Side-chain changes in a nanobody against a MerR family regulator

This site on a MerR family transcriptional regulator from Bacillales poses a mixed chemical problem. Its helices present aromatic and aliphatic side chains with acidic residues nearby, so a binder has to cover nonpolar surface while leaving the charges with water or a suitable partner. The binder here is a nanobody (VHH). All structures and binding effects below are computed predictions, and nothing has been measured.

Target sequence: MSYTVKDISTKTGVTAHTLRFYEKQGVLPYAERTKNGIRMYDESSIEWIETILALRSTGIPLADLKHYVDLYKEGDSTLQQRKEIMNNHKVKVEEQILQLIKTLGRINYKMALYDVQLEELERSNCTL

Starting nanobody: QWQLVESGGGLVQAGGSLRLSCTASGFSFRNFRVGWYRQTAGNEREWVAFIMPFGKTDYADSVKGRFTISRDNAKNTVYLQMNSLKPEDTAVYYCAARPDGPFAIRPSTKYYWGQGTPVTVSS

Predicted complex (target, then binder):
């Protein structure tokens, strides 16, 4: 199964322009070309592309992704360095999760206050 | 069907050279790690060399400086140039391939193997 840039863009919601930009930055896998010059990505490349998009959606810098891919190209000797890049981003994603939990807590507290306020309104209507 | 076909084996005198080829059909080598292994009778397969999708190579100590692995993605083929051959290089040589990439999240346990090509180095 082969995919065009358009196919991937439709599946992921990311523009074809953005995907071509990532290709220029050296973070995408190799593409085949048809006789007409159309770029085709194989099934084995899809996980790679989807992972790049997921990491970008959580704010990983493009320079860190490029560095990570360049380290991969140097071979297995760079595994520890690649792990460190992912760990640094893991810490940042964990911080994002904590902030969302705090925001949810504020929302839950407000919901509880609304429940009290609605009960008070019902009592006030009953006392005239 | 996914297949690997080795060729280029044969009989050669010590000090001679051979070039083995491994061609894939049914899939592209472009995003695969491809390696060569060899086996003598009664022994386990021994790793010889591999090449990564972007061209990084590595070799077993026993063949460093004598063997060169290369790839031609346009021909969907990986080569093993074997120079300064010794009688101890006599074996059946196998091509093996697996997907490789910086973001693989599944264990890579699926290797594709060829049928092997025999190499005999006479003294």
């Amino acid at each position: 199964m082969s995919y065009t840039v358009k196919d991937i863009s439709t599946k992921t919601g990311v523009t074809a322009h953005t995907l071509r930009f990532y290709e220029k930055q050296g973070v995408l896998p190799y593409a085949e070309r048809t006789k007409n010059g159309i770029r085709m990505y194989d099934e084995s490349s899809i996980e790679w592309i989807e992972t790049i998009l997921a990491l970008r959606s959580t704010g990983i810098p493009l320079a860190d992704l490029k560095h990570y891919v360049d380290l991969y190209k140097e071979g297995d000797s760079t595994l520890q360095q690649r792990k460190e890049i992912m760990n640094n981003h893991k810490v940042k994603v964990e911080e994002q999760i904590l902030q969302l939990i705090k925001t949810l807590g504020r929302i839950n507290y407000k919901m509880a206050l609304y429940d009290v306020q609605l009960e008070e309104l019902e009592r006030s209507n009953c006392t005239l | 069907q996914w297949q690997l076909v080795e060729s280029g084996g044969g009989l050669v005198q010590a000090g001679g050279s051979l070039r083995l080829s491994c061609t894939a059909s049914g899939f592209s080598f472009r995003n695969f790690r491809v390696g060569w292994y060899r086996q003598t009778a009664g022994n386990e397969r021994e790793w010889v060399a591999f090449i990564m999708p972007f061209g990084k190579t590595d070799y077993a100590d026993s063949v460093k400086g004598r063997f060169t692995i290369s790839r031609d993605n346009a021909k969907n083929t990986v080569y093993l140039q074997m120079n300064s051959l010794k009688p101890e290089d006599t074996a059946v040589y196998y091509c093996a391939a697996r997907p490789d990439g910086p973001f693989a999240i599944r264990p890579s346990t699926k290797y594709y193997w060829g049928q092997g090509t025999p190499v005999t180095v006479s003294s």

Numbering runs sequentially along each chain and follows no antibody scheme. In the starting model, P102 and F103 of the binder's CDR3 lie against target W48 and Y68. In CDR2, M52 and F54 flank target Y72. In CDR1, R30 and R33 form salt bridges with target E32 and D76, respectively. Each trial modifies the working design, meaning the best so far, and is compared with it.

Trial 1 changes N to Y at position 31 and D to W at position 100, and predicted binding is reduced. Binder Y31 trades a hydrogen bond to target S45 for packing against P29 and W48. Binder W100 hydrogen-bonds to target Y72 through the backbone but lacks the aspartate's packing there. Elsewhere, binder F32 gains target S44, while binder R30 and M52 lose packing. The losses may outweigh the gains, but neither substitution can be singled out, and both are dropped.

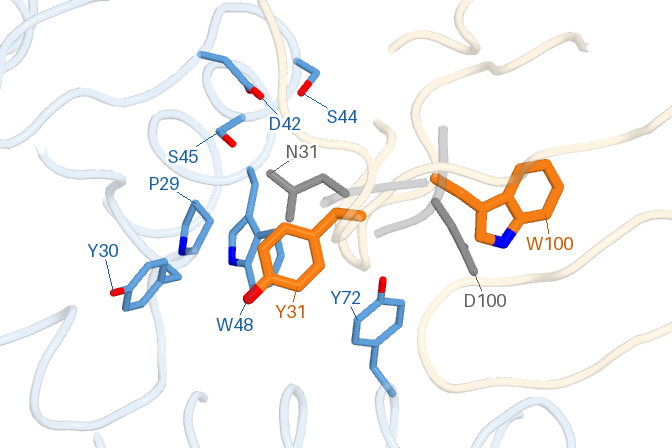
N to Y at position 31 and D to W at position 100 near target P29, W48 and Y72, with old side chains gray, new ones orange and target residues blue. Dashes in these pictures mark polar contacts in a single prediction; the text counts only contacts that most of the models share.

Trial 2 changes G to P at position 101 in CDR3. Predicted binding is reduced. The glycine makes a backbone hydrogen bond to target Y72, whereas the proline variant cannot be placed reliably. Proline has no amide hydrogen and restricts the backbone, and either property could disturb this turn.

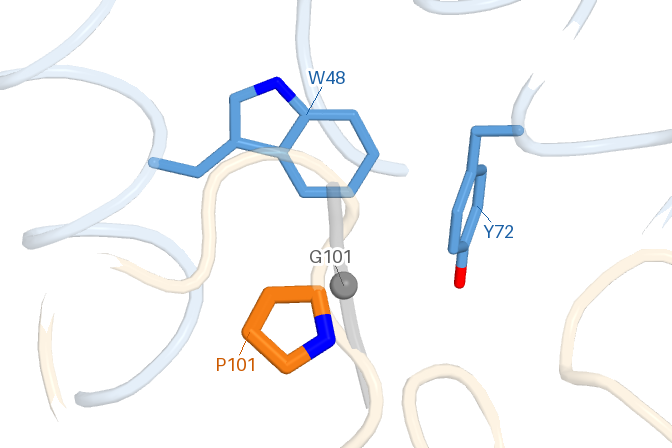
G to P at position 101, with target W48 and Y72.

Trial 3 combines R to Y at position 30, F to I at position 54 and F to N at position 103, and predicted binding is greatly reduced. The arginine pairs with target E32, binder F54 rests against target W48, Y72 and K73, and binder F103 covers a patch including target I52 and L55. No dependable pose emerges for the variant. Removing a charge and two rings is plausibly costly, though their shares are unknown.

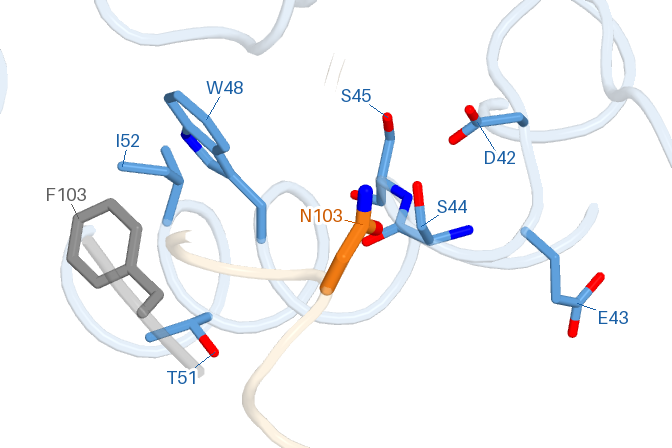
F to N at position 103, overlaid on the earlier design's pose, with target W48, T51 and I52.

In trial 4, I to L at position 105 leaves predicted binding essentially unchanged. This CDR3 isoleucine only grazes target E47, and leucine settles against it more fully. The added contact brings no evident benefit, so the starting sequence remains the working design.

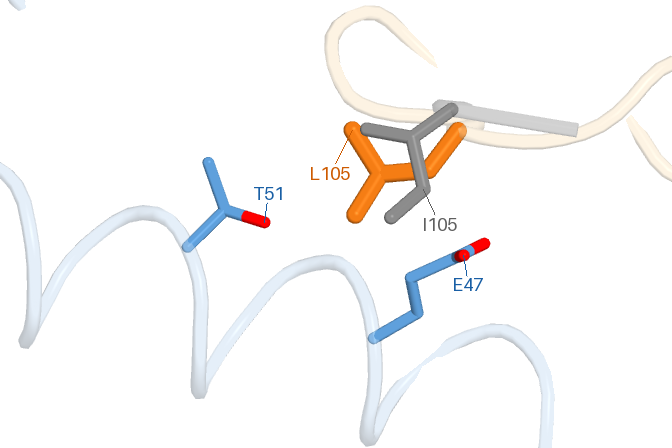
I to L at position 105, with target E47 and T51.

Trial 5 changes R to E at position 30, F to W at position 103 and A to R at position 104. Predicted binding is sharply reduced, and the variant's placement is uncertain. Glutamate puts a like charge where arginine pairs with target E32, and tryptophan may be too large for the phenylalanine's space by target W48 and I52. Arginine replaces an alanine that just reaches target E47. Any of these could contribute.

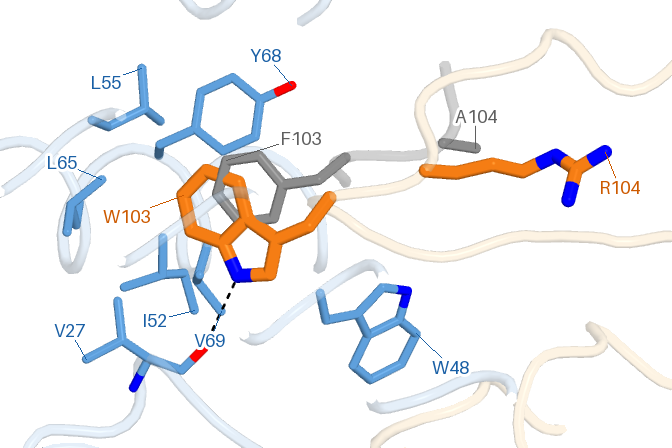
F to W at position 103 and A to R at position 104, with target W48, I52, L55 and Y68.

In trial 6, A to L at position 104 improves predicted binding. The alanine lightly touches target E47, and leucine is still only in light contact, now with S44 as well. However, backbone hydrogen bonds appear from binder F103 to target T51 and from binder R106 to target E47. The larger side chain may therefore help by adjusting how CDR3 sits. L104 enters the working design.

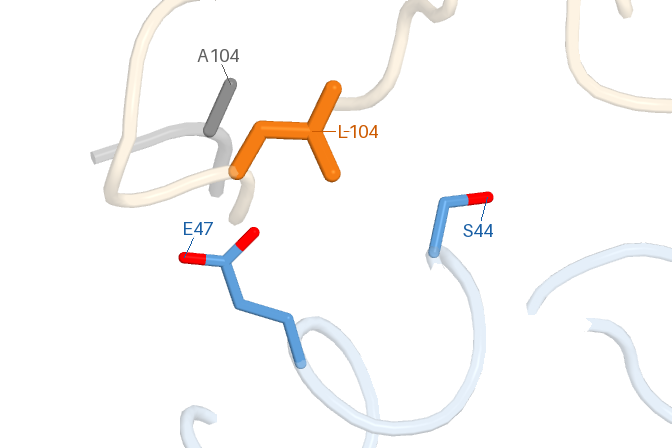
A to L at position 104, with target S44 and E47.

Trial 7 changes N to F at position 31 and I to L at position 105, and predicted binding is improved. The asparagine's hydrogen bonds to target S45 and the Y30 backbone give way to a ring lying against target P29, D42, S44 and W48. Binder R30 picks up a hydrogen bond to that backbone, although it and binder F54 stop packing against target Y30, and binder S28 loses its bond to target E32. Position 105 keeps the same contacts with target E47. Since that leucine alone is neutral in trial 4, the new ring is the likelier cause. Both substitutions are carried forward.

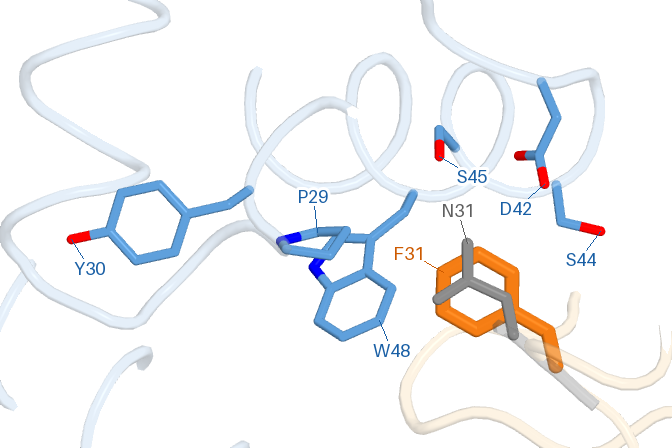
N to F at position 31, with target P29, D42, S44 and W48.

Trial 8 pairs F to V at position 31 with R to K at position 33. Predicted binding is greatly reduced, and the model finds no convincing arrangement. Valine probably cannot span the surface from target P29 to W48, and lysine, though still positive, may not reproduce arginine's geometry at target D76. The two effects cannot be separated here.

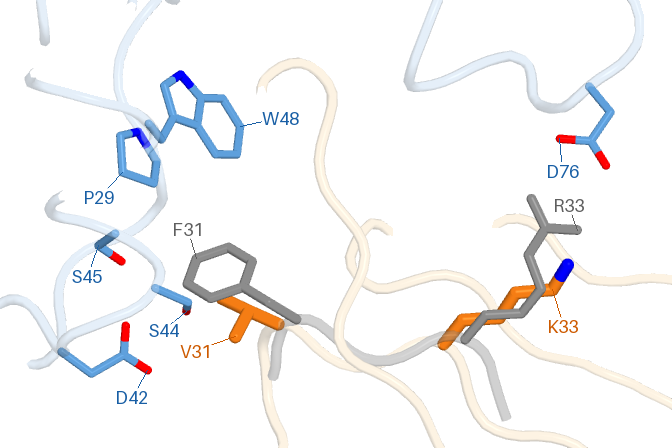
F to V at position 31 and R to K at position 33, with target P29, W48 and D76.

Trial 9 changes D to N at position 58 in CDR2 and P to L at position 107 in CDR3, with predicted binding about unchanged. Neither position holds a steady contact with the target before or after, which fits the result. Neither substitution is kept.

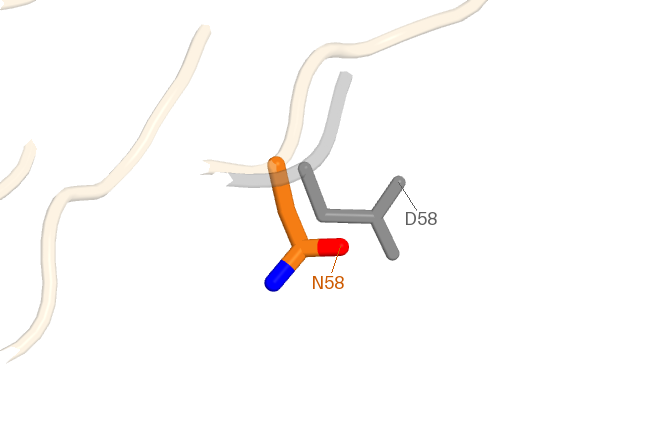
D to N at position 58, with no target residue near enough to draw.

Trial 10 changes F to N at position 31, M to L at position 52 and L to A at position 104. Together they greatly reduce predicted binding. Binder N31 hydrogen-bonds to target D42, S44 and S45 but gives up the ring's packing. Binder L52 only brushes target Y72 and G75, which methionine lies against, and binder A104 stays marginal at target E47. Binder R30 and F103 gain some packing. With two earlier substitutions reversed at once, the new contacts apparently fail to compensate.

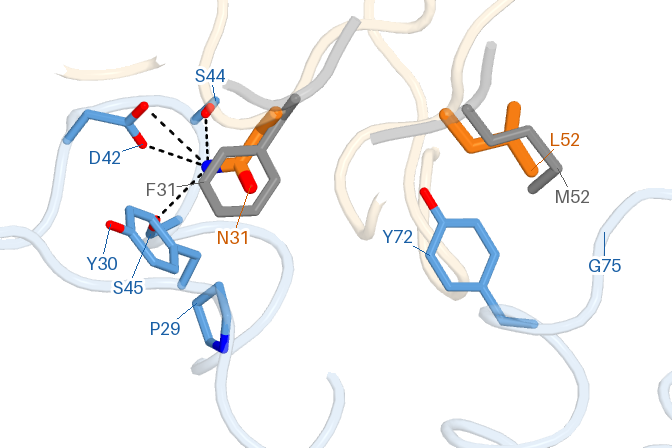
F to N at position 31 and M to L at position 52, with target D42, S44, S45, Y72 and G75.

Trial 11 changes P to L at position 107, T to L at position 109 and K to P at position 110. Predicted binding is effectively unchanged. This stretch of CDR3 makes no lasting target contact in either version, and the working design stays as it is.

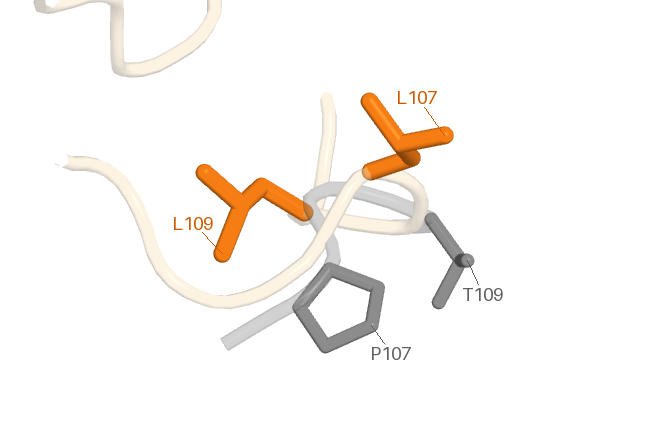
P to L at position 107 and T to L at position 109, with no target residue in drawing range.

Trial 12 changes F to S at position 32, P to L at position 107 and T to L at position 109. Predicted binding is improved. None of these residues steadily touches the target before or after, so direct contacts do not explain the gain. Elsewhere, binder F103 exchanges target V69 for M86, and packing against target E47 passes from binder L105 to L104. Comparison with trial 11 points toward the CDR1 serine, but that variant also alters position 110, so the attribution is tentative. All three substitutions join the working design.

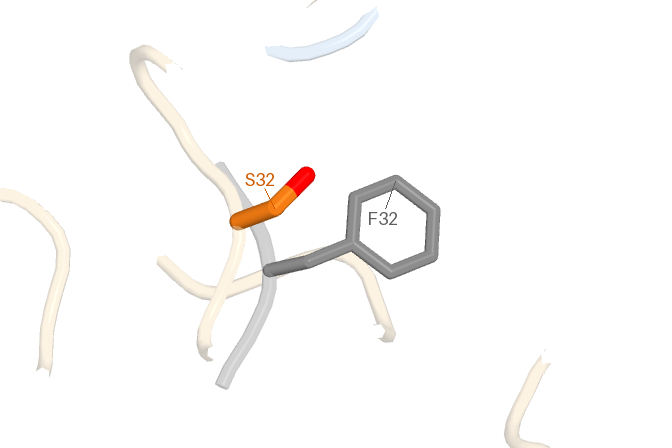
F to S at position 32, with no target residue close enough to show.

In trial 13, D to N at position 100 and P to I at position 102 reduce predicted binding. Binder N100 replaces packing against target Y72 with a backbone hydrogen bond, while I102 keeps the proline's contacts and adds target V69. Binder K56 and R98 gain polar contacts with target E74 and D76, respectively, but binder G101 loses its bond to target Y72 and binder F31 loses target D42. The original pair may hold the turn in a shape that matters more than the added contacts.

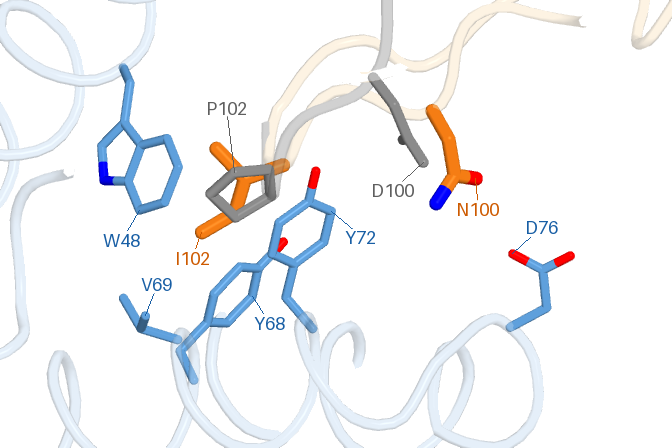
D to N at position 100 and P to I at position 102, with target W48, Y68, V69 and Y72.

Trial 14 changes P to M at position 102, and predicted binding is greatly reduced. Proline nests among target W48, Y68 and Y72, with a backbone hydrogen bond to Y68, while the methionine variant has no trustworthy pose. Methionine and the isoleucine of trial 13 are both nonpolar, which suggests that proline's compact shape and backbone constraint matter beyond hydrophobicity.

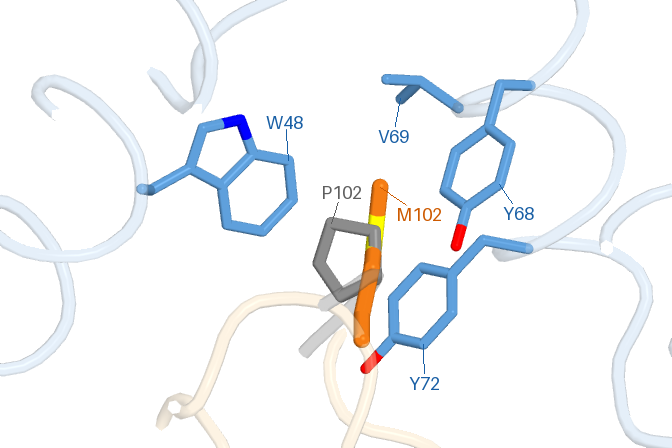
P to M at position 102, with target W48, Y68, V69 and Y72.

Trial 15 changes R to N at position 33 and D to I at position 100. The result is a large reduction in predicted binding, with no reliable new contacts to read. Asparagine cannot keep the salt bridge to target D76, and branched isoleucine may distort the turn beside target Y72. As in trial 8, the arginine's loss is not tested alone.

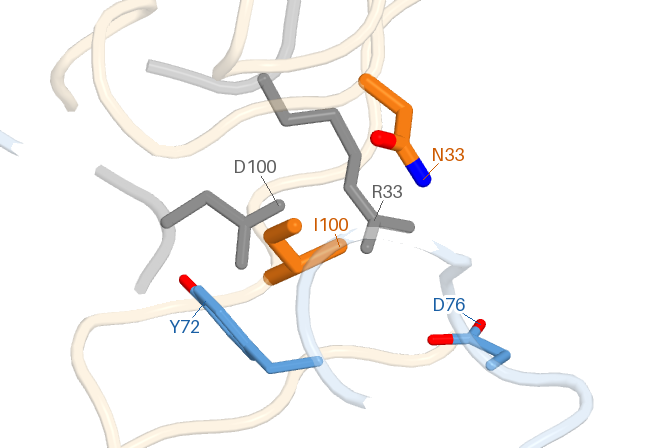
R to N at position 33 and D to I at position 100, with target Y72 and D76.

In trial 16, F to E at position 31 sharply reduces predicted binding. The ring covers target P29, D42, S44, S45 and W48, and the variant's position on the target is unresolved. Glutamate would remove the aromatic surface and bring a negative charge near target D42, a likely mismatch on both counts.

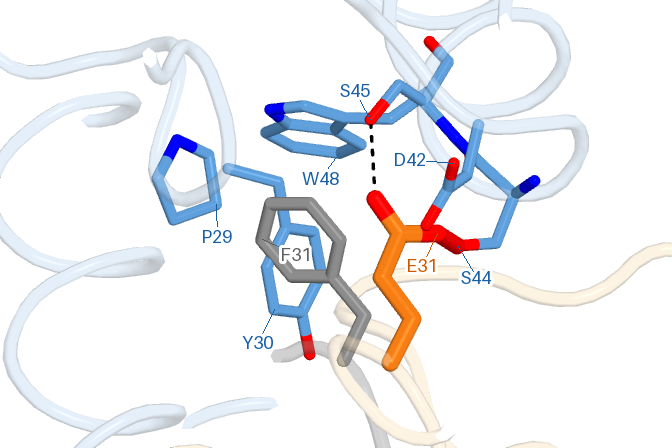
F to E at position 31, with target P29, D42, S44, S45 and W48.

Trial 17 combines F to N at position 31, D to L at position 100 and F to L at position 103. Predicted binding is greatly reduced, and the complex is too uncertain to interpret. Both original rings touch target W48, and the aspartate lies against target Y72. Leucine at 103 stays nonpolar but may fill the space less well, although the other substitutions could account for the loss.

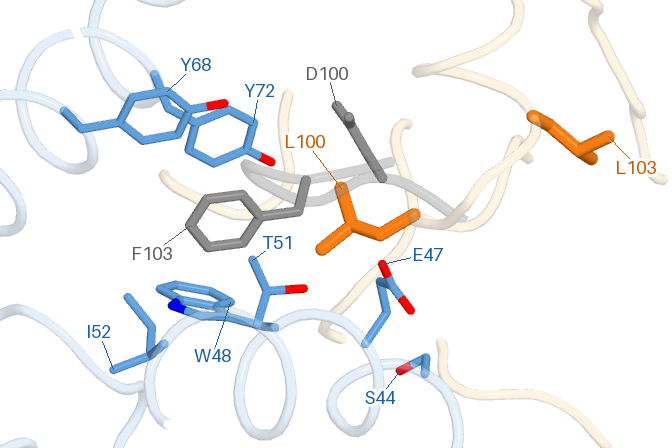
D to L at position 100 and F to L at position 103, overlaid on the earlier design's pose, with target W48, I52, Y68 and Y72.

Trial 18 changes S to A at position 28, F to V at position 54 and F to Y at position 103, and predicted binding is strongly reduced. No clear pose results. The serine only skims target D42, so the aromatic positions seem the likelier causes. Valine offers less surface to target W48, Y72 and K73, and tyrosine may push a hydroxyl toward nonpolar target I52, L55 and M86.

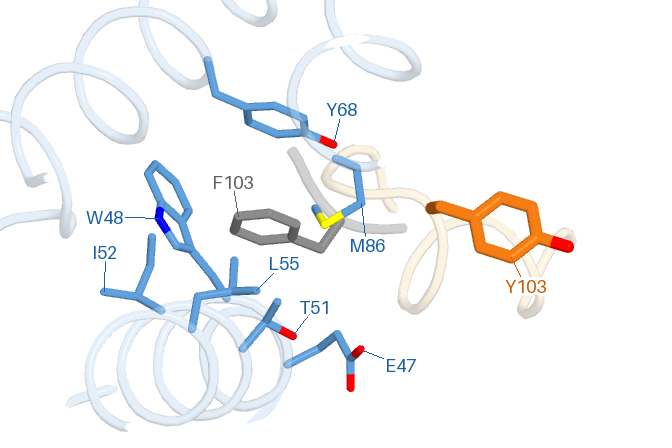
F to Y at position 103, overlaid on the earlier design's pose, with target W48, I52, L55 and M86.

The best design overall is the one from trial 12: QWQLVESGGGLVQAGGSLRLSCTASGFSFRFSRVGWYRQTAGNEREWVAFIMPFGKTDYADSVKGRFTISRDNAKNTVYLQMNSLKPEDTAVYYCAARPDGPFLLRLSLKYYWGQGTPVTVSS

It differs from the start by carrying F31, S32, L104, L105, L107 and L109. Its predicted binding is greatly improved over the starting nanobody's, and its interface is modelled with moderate confidence.

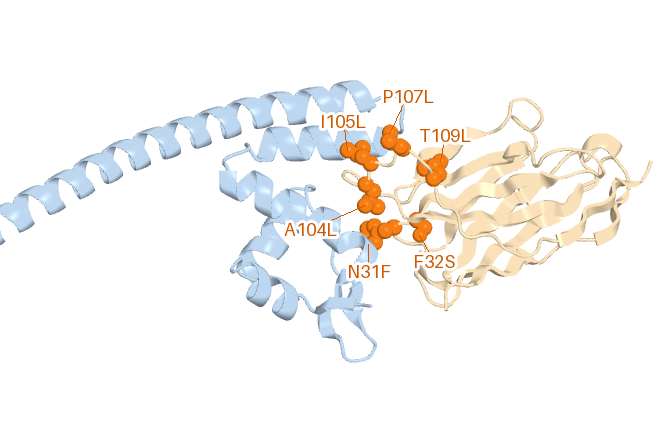
The final complex, with the target pale blue, the binder pale orange and the side chains that differ from the start as orange spheres.

For this target, the predictions favor a binder that surrounds target W48 with nonpolar rings: phenylalanines at positions 31, 54 and 103 and proline at 102. Glycine at 101 and that proline form a turn against target Y68 and Y72, supported by binder D100 and M52. Leucine is favored over alanine at 104, and arginines at 30 and 33 meet target E32 and D76. Single substitutions support the choices at 31, 101, 102 and 104, while the rest depend on contacts and combined changes. Serine at 32 and leucines at 107 and 109 help as a group, apparently indirectly.

The predictions argue against an acid at binder position 31, proline at 101 and a flexible chain at 102. Less directly, they disfavor shrinking the contacting phenylalanines, making position 103 larger or more polar, and giving up either CDR1 arginine.